Mutating a nanobody against a Fur family regulator

The target is a Fur family transcriptional regulator from Flavobacteriaceae, possibly a single domain of it: MEARNILKQHSLRATSHRCKVLDYMIQSNRALTHLDLEGNFKNKINRVSLYRMLYSFSEKNIVNEIIDSNRVTNYIFNKQLKKHVQHSYFKCKTCNKVIKLPALPIEYVKCFEHIHIEKLNVLAEGTCKTCCTKITDN

The starting binder is a nanobody, numbered sequentially like the target: QVQLQESGGGLVQAGGSLRLSCAGSGRTSDISSTAWFRQAPGKEREFVSSIYSSNGGTVYRDSVKGRFTIARDNAANAVYLQMNSLKPEDTAVYYCAALDSSPLRIYWGQGTQVTVSS

This is the structural model for those sequences.
């Protein structure tokens, strides 16, 4: 099972709850908030356990955290499963679908290569093609 | 911890061709893109072309589009720049550069001289 292997490779015990939450995050292909996860796992996994899981997943680079324009933390499954300084994503404000964007151009990074950057998050927010089509059809 | 070695530079007449090679060694798994820059005497180092590791997408400086082609050979851990229809203004030291994404850092090669005579 993909979630079980990911957890073991990142030195986390593959408990049933961790596997279920991680599988959900992988399959949703969306930016997920605490509220989204609490709603989906209501009466199955308590809030404290979800917070601890997300903290562990983030610390092990299984998920990436990005704060959106509403100052809400979004959790995105890290398909690369590696620690990277730069994370670039598009998030649809209508359906919350996430698209990974290319890294910043090297010539842009050259302008600040003497600065030590520990984290660089780029979040584009807007309306994806599918949601744009639905709006114009109305 | 990424080392880059350029090769393939030299003297060529205008209209001629050269193929530059950039061989990478060391920790290369987190390189997001590899690029060529060039620097003529008394000028700033300028971008020439790049290739992304993620999707193979390429970018070219306008003045070299159609004449230069960048390509990657993952098995050889190398990036190539095929330069055709060379002009005297292409004369420069050409540098290979790799953008590491963890940490966010550019590694530079030592450069290879390209001289295009009229």
């Amino acid at each position: 099972m993909e979630a079980r292997n990911i957890l073991k490779q990142h030195s986390l015990r593959a408990t049933s709850h961790r596997c279920k939450v991680l599988d959900y995050m992988i399959q949703s292909n969306r930016a997920l908030t605490h509220l989204d996860l609490e709603g989906n796992f209501k009466n199955k996994i308590n809030r404290v356990s979800l917070y601890r899981m997300l903290y562990s997943f983030s610390e092990k680079n299984i998920v990436n955290e990005i704060i959106d324009s509403n100052r809400v933390t979004n959790y995105i499954f890290n398909k690369q499963l590696k620690k990277h300084v730069q994370h670039s994503y598009f998030k649809c404000k209508t359906c919350n679908k996430v698209i990974k964007l290319p890294a910043l151009p090297i010539e842009y990074v050259k302008c600040f290569e003497h600065i030590h950057i520990e984290k660089l998050n780029v979040l584009a927010e807007g309306t994806c093609k599918t949601c744009c089509t639905k709006i114009t059809d109305n | 911890q990424v080392q880059l070695q350029e090769s393939g530079g030299g003297l060529v007449q205008a209209g001629g061709s050269l193929r530059l090679s950039c061989a990478g060694s060391g920790r290369t798994s987190d390189i997001s893109s590899t690029a060529w820059f060039r620097q003529a005497p008394g000028k700033e180092r300028e971008f020439v072309s790049s290739i992304y590791s993620s999707n193979g997408g390429t970018v070219y400086r306008d003045s070299v589009k159609g004449r230069f082609t960048i390509a990657r050979d993952n098995a050889a851990n190398a990036v190539y720049l095929q330069m055709n229809s060379l002009k005297p203004e292409d004369t420069a030291v050409y540098y290979c550069a790799a953008l590491d994404s963890s940490p966010l850092r550019i590694y530079w090669g030592q450069g290879t001289q390209v001289t295009v005579s009229s």

All structures and binding effects here come from computation, not measurement.

The first mutant has isoleucine in place of Ala98 and valine in place of Leu104, both in CDR3, and I'd call it a heavy loser for predicted binding. In the starting design, which serves as the template, Ala98 grazes the target's Ile106, while Leu104 rests against the target's Val85, Val109 and Ile117. The mutant cannot be placed reliably. Shorter reach at 104 or crowding at 98 could be responsible.

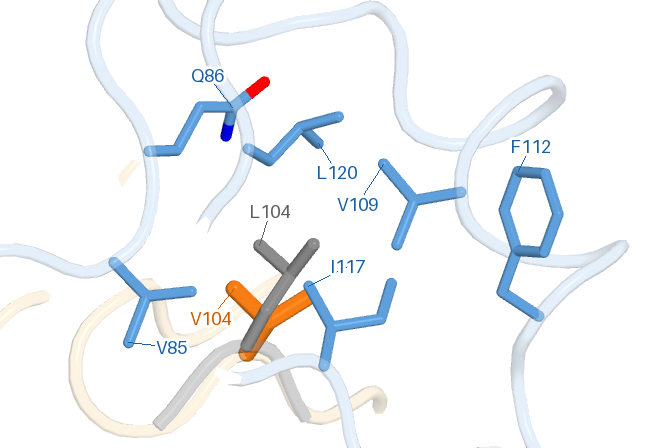
Valine in place of Leu104 near the target's Val85, Val109 and Ile117, with the old side chain gray, the new one orange and target residues blue. In every panel, a dashed line is a polar contact in that particular model; the discussion ignores those that don't recur across predictions.

If you put glycine in place of Ser101 in CDR3, predicted binding stays about level. Both residues form a backbone-to-backbone hydrogen bond with the target's Val85, which needs no side chain. The template is unchanged.

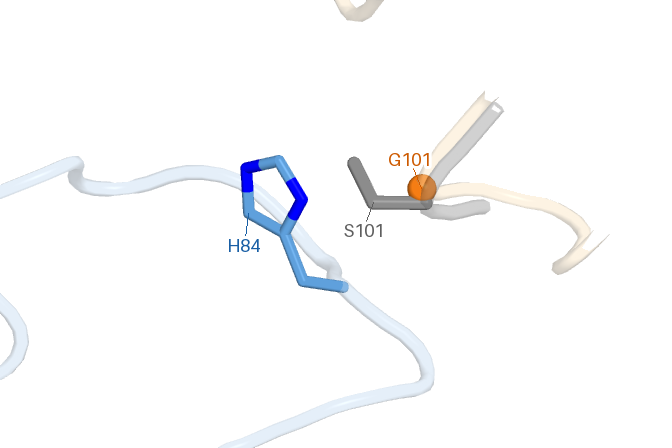
Glycine in place of Ser101, beside the target's His84.

With phenylalanine in place of Leu99 and isoleucine in place of Leu104, predicted affinity falls far below the template's. The binder's Leu99 lies against Ile106 and Val109 of a target helix, and its Leu104 shares Val109. No dependable pose emerges for the mutant. Both replacements are hydrophobic, so shape is a likely problem, though the pair does not reveal at which position.

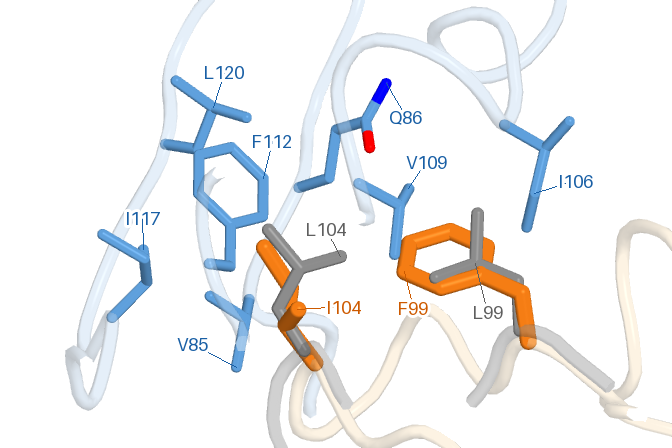
Phenylalanine in place of Leu99 and isoleucine in place of Leu104, with the target's Val85, Ile106, Val109 and Ile117.

With histidine in place of Tyr52 in CDR2, the binder is expected to bind less tightly. The tyrosine hydrogen-bonds to the backbone of the target's Ala103. The shorter histidine may not span that gap, but the mutant's pose is too uncertain to tell, and tyrosine stays.

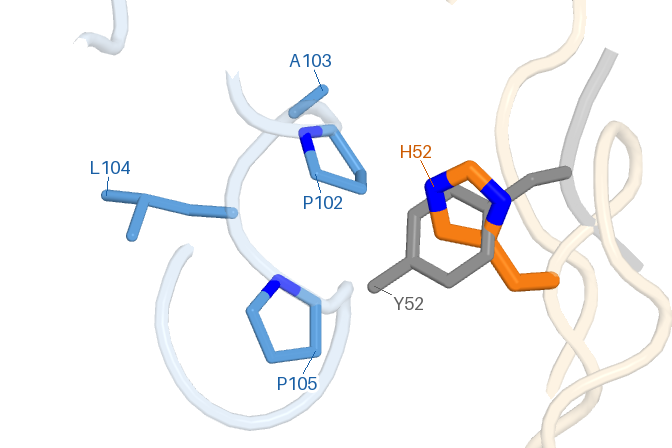
Histidine in place of Tyr52, near the target's Pro102, Ala103, Leu104 and Pro105.

I'd call glutamate in place of Ser33, together with leucine in place of Ser102, a winner for predicted binding. In CDR1, Ser33 only brushes the target's Ile106, whereas glutamate lies against Pro105 and Ile106 and hydrogen-bonds to the latter's backbone. A carboxylate suits the free amide groups often found at the start of a helix. In CDR3, leucine gives up serine's hydrogen bond to the backbone of the target's Lys83 but still touches His84, as the binder's Ser101 now does too. Neither mutation can be credited alone, and both enter the template.

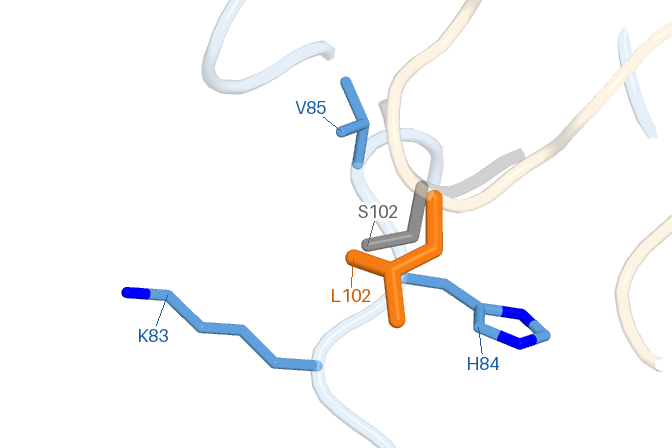
Leucine in place of Ser102, beside the target's Lys83, His84 and Val85.

If you put asparagine in place of Leu99, predicted binding stays roughly where it is. Asparagine keeps the contact with the target's Ile106, loses Val109 and hydrogen-bonds to the backbone of the target's Leu104. The backbone bond to the target's Val85 passes from the binder's Ser101 to its Leu102, and the binder's Leu104 reaches the target's Leu120. Gains and losses seem to cancel, and the template keeps Leu99.

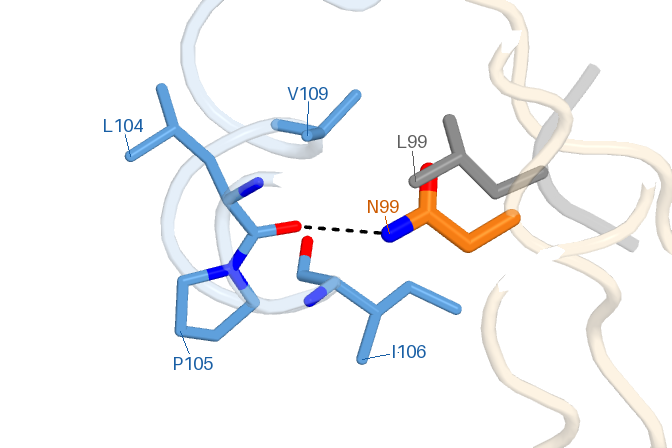
Asparagine in place of Leu99, with the target's Leu104, Pro105, Ile106 and Val109.

Predicted affinity following tyrosine in place of Ser101 and glutamate in place of Pro103 decreases sharply from the template's. Ser101 sits against the target's His84 and bonds to the Val85 backbone, while Pro103 scarcely meets Val85. The mutant yields no trustworthy pose. A large ring may not fit where CDR3 runs so close to the target.

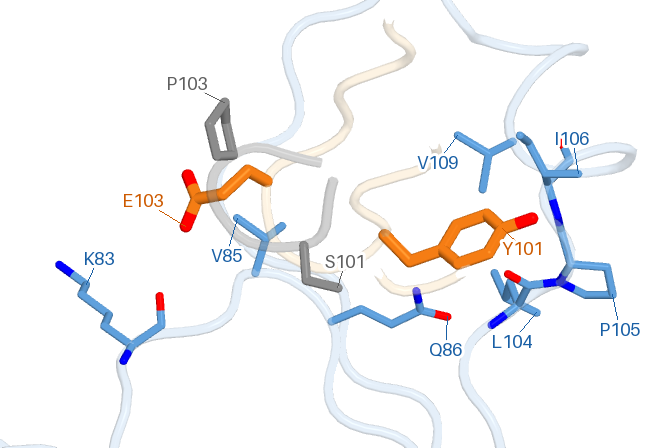
Tyrosine in place of Ser101 and glutamate in place of Pro103, laid onto the template's pose near the target's Lys83, Val85 and Gln86.

With only glutamate in place of Pro103, the binder is expected to bind more tightly, which implicates the tyrosine in the previous loss. The glutamate merely skims the target's Lys83, His84 and Val85, but its neighbours change. The binder's Leu102 forms backbone bonds with the target's Val85 and Gln86, and its Leu104 also meets Gln86. Removing proline's ring plausibly frees the loop to pair with this stretch. Although the binder's Asp30 loses its links to the target's Lys82 and His84, this mutant becomes the template.

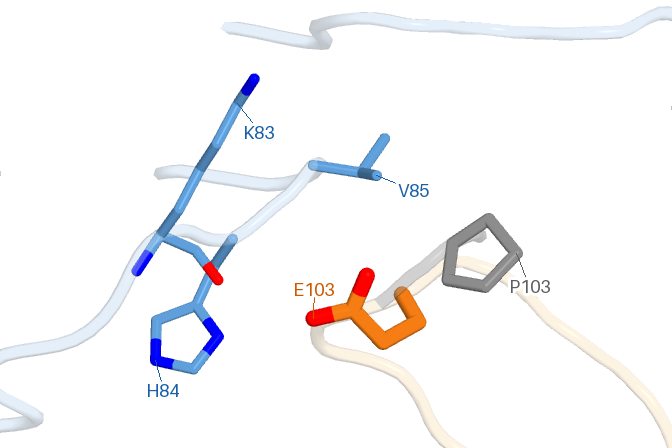
Glutamate in place of Pro103, beside the target's Lys83, His84 and Val85.

I'd call aspartate in place of Ala98, combined with phenylalanine in place of Leu104, a loser for predicted binding. The ring keeps leucine's contacts and adds the target's Leu104, Val109 and Phe112, and the binder's Asp30 regains its salt bridge to the target's Lys82. Aspartate, like alanine, hardly touches the target's Ile106. The contacts do not explain the decline, though a poorly solvated charge or an oversized ring might.

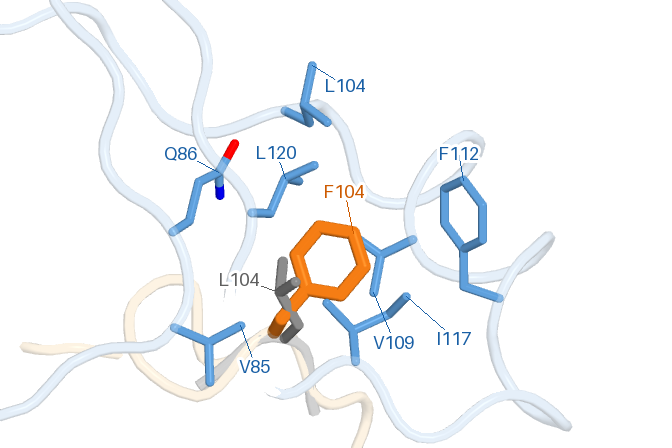
Phenylalanine in place of Leu104, among the target's Val85, Val109, Phe112, Ile117 and Leu120.

If you put threonine in place of Ser101, predicted binding hardly moves. Serine now rests on the target's Ala103, whereas threonine makes a backbone bond with Val85. The binder's Asp30 bonds to the target's Lys82 and His84 again, but its Leu102 loses the bond to Gln86. Small residues appear interchangeable here, and serine stays.

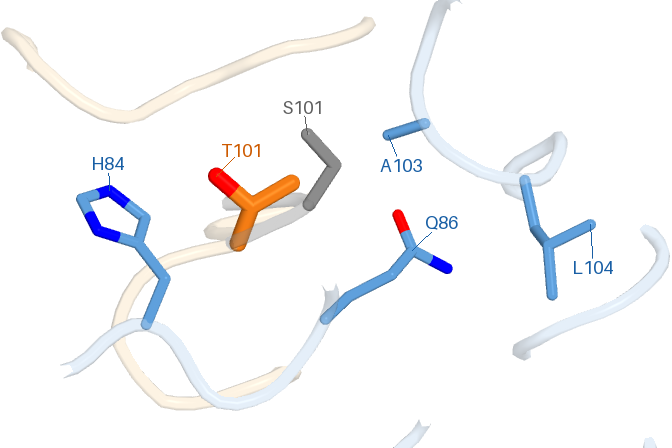
Threonine in place of Ser101, near the target's His84, Gln86, Ala103 and Leu104.

After lysine in place of Glu33 and histidine in place of Leu102, predicted affinity drops steeply relative to the template, and no reliable pose remains. Glu33 accepts a hydrogen bond from the backbone of the target's Ile106, which lysine's side chain cannot do. Leu102 touches the target's His84 and pairs with Val85 and Gln86. The charge reversal is a natural suspect, but histidine may contribute.

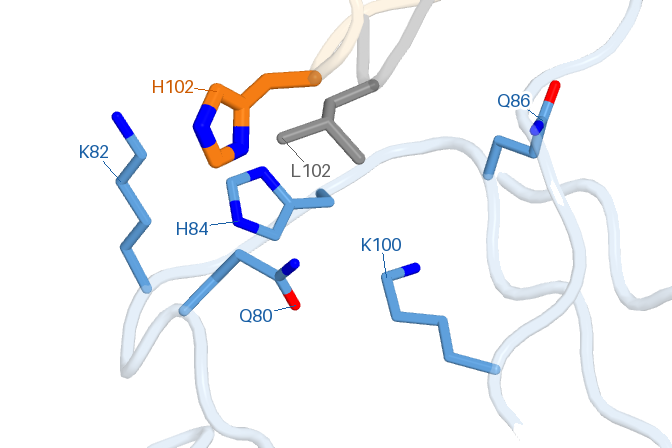
Histidine in place of Leu102, laid onto the template's pose near the target's Gln80, His84, Gln86 and Lys100.

With serine in place of the binder's Ile106, in CDR3, it is expected to bind far less tightly. The isoleucine covers the target's Ile106, Val109, Lys110 and Glu113 along the helix, and the mutant has no well-defined pose. A small polar residue probably cannot replace that nonpolar surface, which suits even the carbon stems of lysine and glutamate.

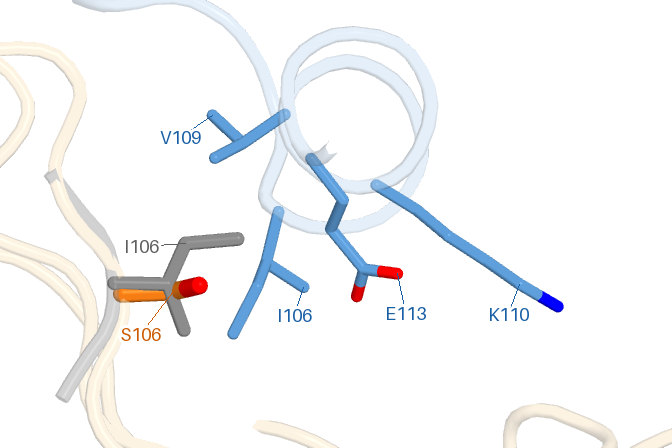
Serine in place of the binder's Ile106, facing the target's Ile106, Val109, Lys110 and Glu113.

I'd call glycine in place of Leu102 about neutral for predicted binding. Glycine loses the contact with the target's His84 and the bond to Gln86, yet keeps the backbone bond to Val85. The leucine side chain therefore seems to add little, though it remains in the template.

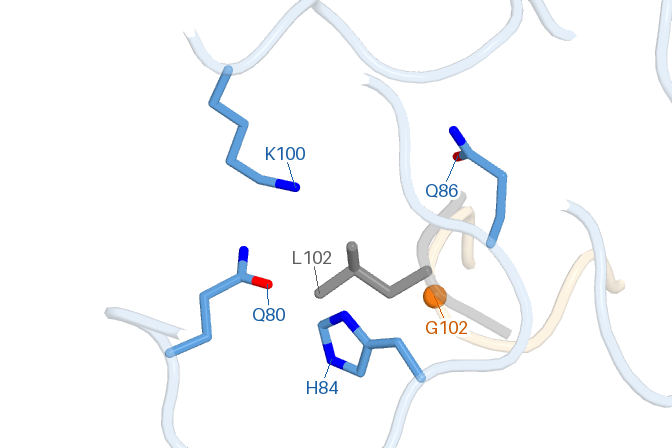
Glycine in place of Leu102, near the target's Gln80, His84, Gln86 and Lys100.

If you put asparagine in place of Leu99 in the present template, predicted binding goes up. As before, it trades contact with the target's Val109 for a hydrogen bond to the target's Leu104 backbone, while still touching Ile106. The binder's Leu104 now also reaches the target's Phe112. Only Glu103 separates this template from the one where the mutation made no difference, so the benefit may depend on how CDR3 is seated. Asn99 is carried forward.

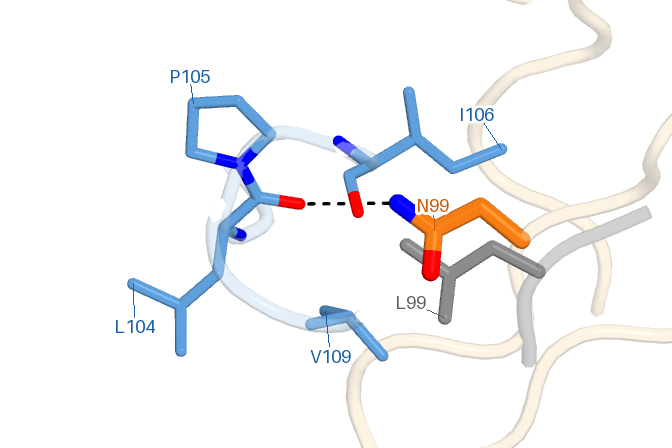
Asparagine in place of Leu99, beside the target's Leu104, Pro105, Ile106 and Val109.

Predicted affinity following isoleucine in place of the binder's Leu104 decreases greatly from the template's. Both isomers touch the target's Val85, Gln86, Phe112, Ile117 and Leu120. However, the binder's Leu102 loses its backbone bond to the target's Gln86, and its Glu103 loses a hydrogen bond to His84. Branching next to the backbone may disturb the loop, which would also fit the earlier mutants with valine or isoleucine here.

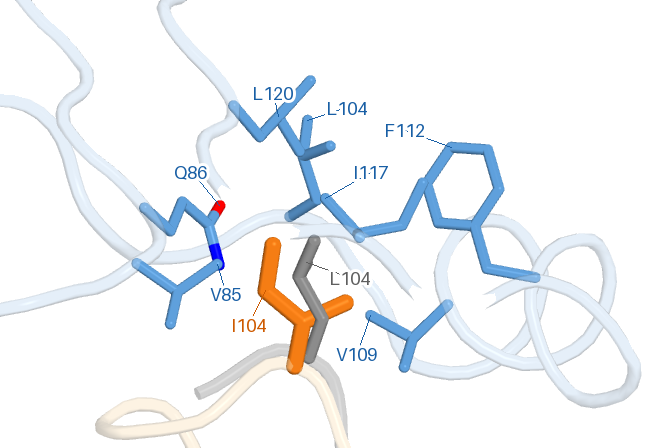
Isoleucine in place of Leu104, among the target's Val85, Gln86, Phe112, Ile117 and Leu120.

The best design overall carries Glu33, Asn99, Leu102 and Glu103. It is predicted to bind far better than the starting nanobody, with moderate confidence in the modelled interface.

Its sequence is: QVQLQESGGGLVQAGGSLRLSCAGSGRTSDISETAWFRQAPGKEREFVSSIYSSNGGTVYRDSVKGRFTIARDNAANAVYLQMNSLKPEDTAVYYCAANDSLELRIYWGQGTQVTVSS

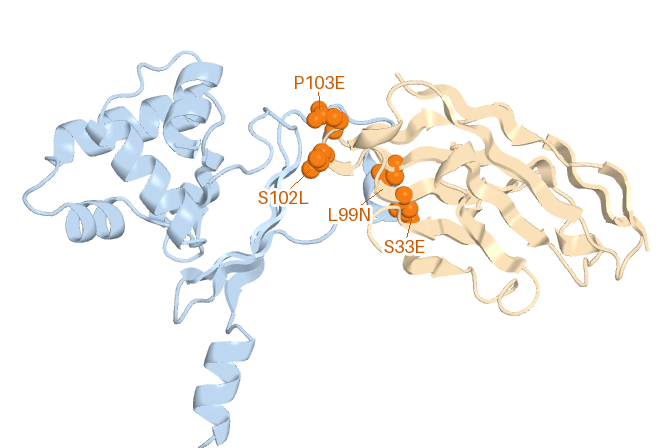
The final complex, with the target pale blue, the binder pale orange and side chains that differ from the start as orange spheres.

Against this target, the predictions favor nonpolar cover for the helix bearing Ile106, Val109 and Lys110. The binder's Ile106 supplies it, alongside Ala35 and the framework residues Phe37, Phe47 and Trp108, which were never varied. They also favor leucine at binder position 104, in the hydrophobic patch formed by the target's Val85, Phe112, Ile117 and Leu120.

Around this core, the favored polar contacts go mostly to the target's backbone: Glu33 to Ile106, Asn99 to Leu104, and the main chain of position 102 to Val85 and Gln86. That pairing appears to benefit from glutamate rather than proline at 103. Position 101 does best with a small residue, 102 tolerates even glycine, and 52 prefers tyrosine to histidine.

The predictions argue against serine at binder position 106, branching next to the backbone at 104 and a bulky ring at 101. Lysine at 33, histidine at 102, phenylalanine at 99 or 104, and isoleucine or aspartate at 98 are also suspect, although each appears only in a double mutant.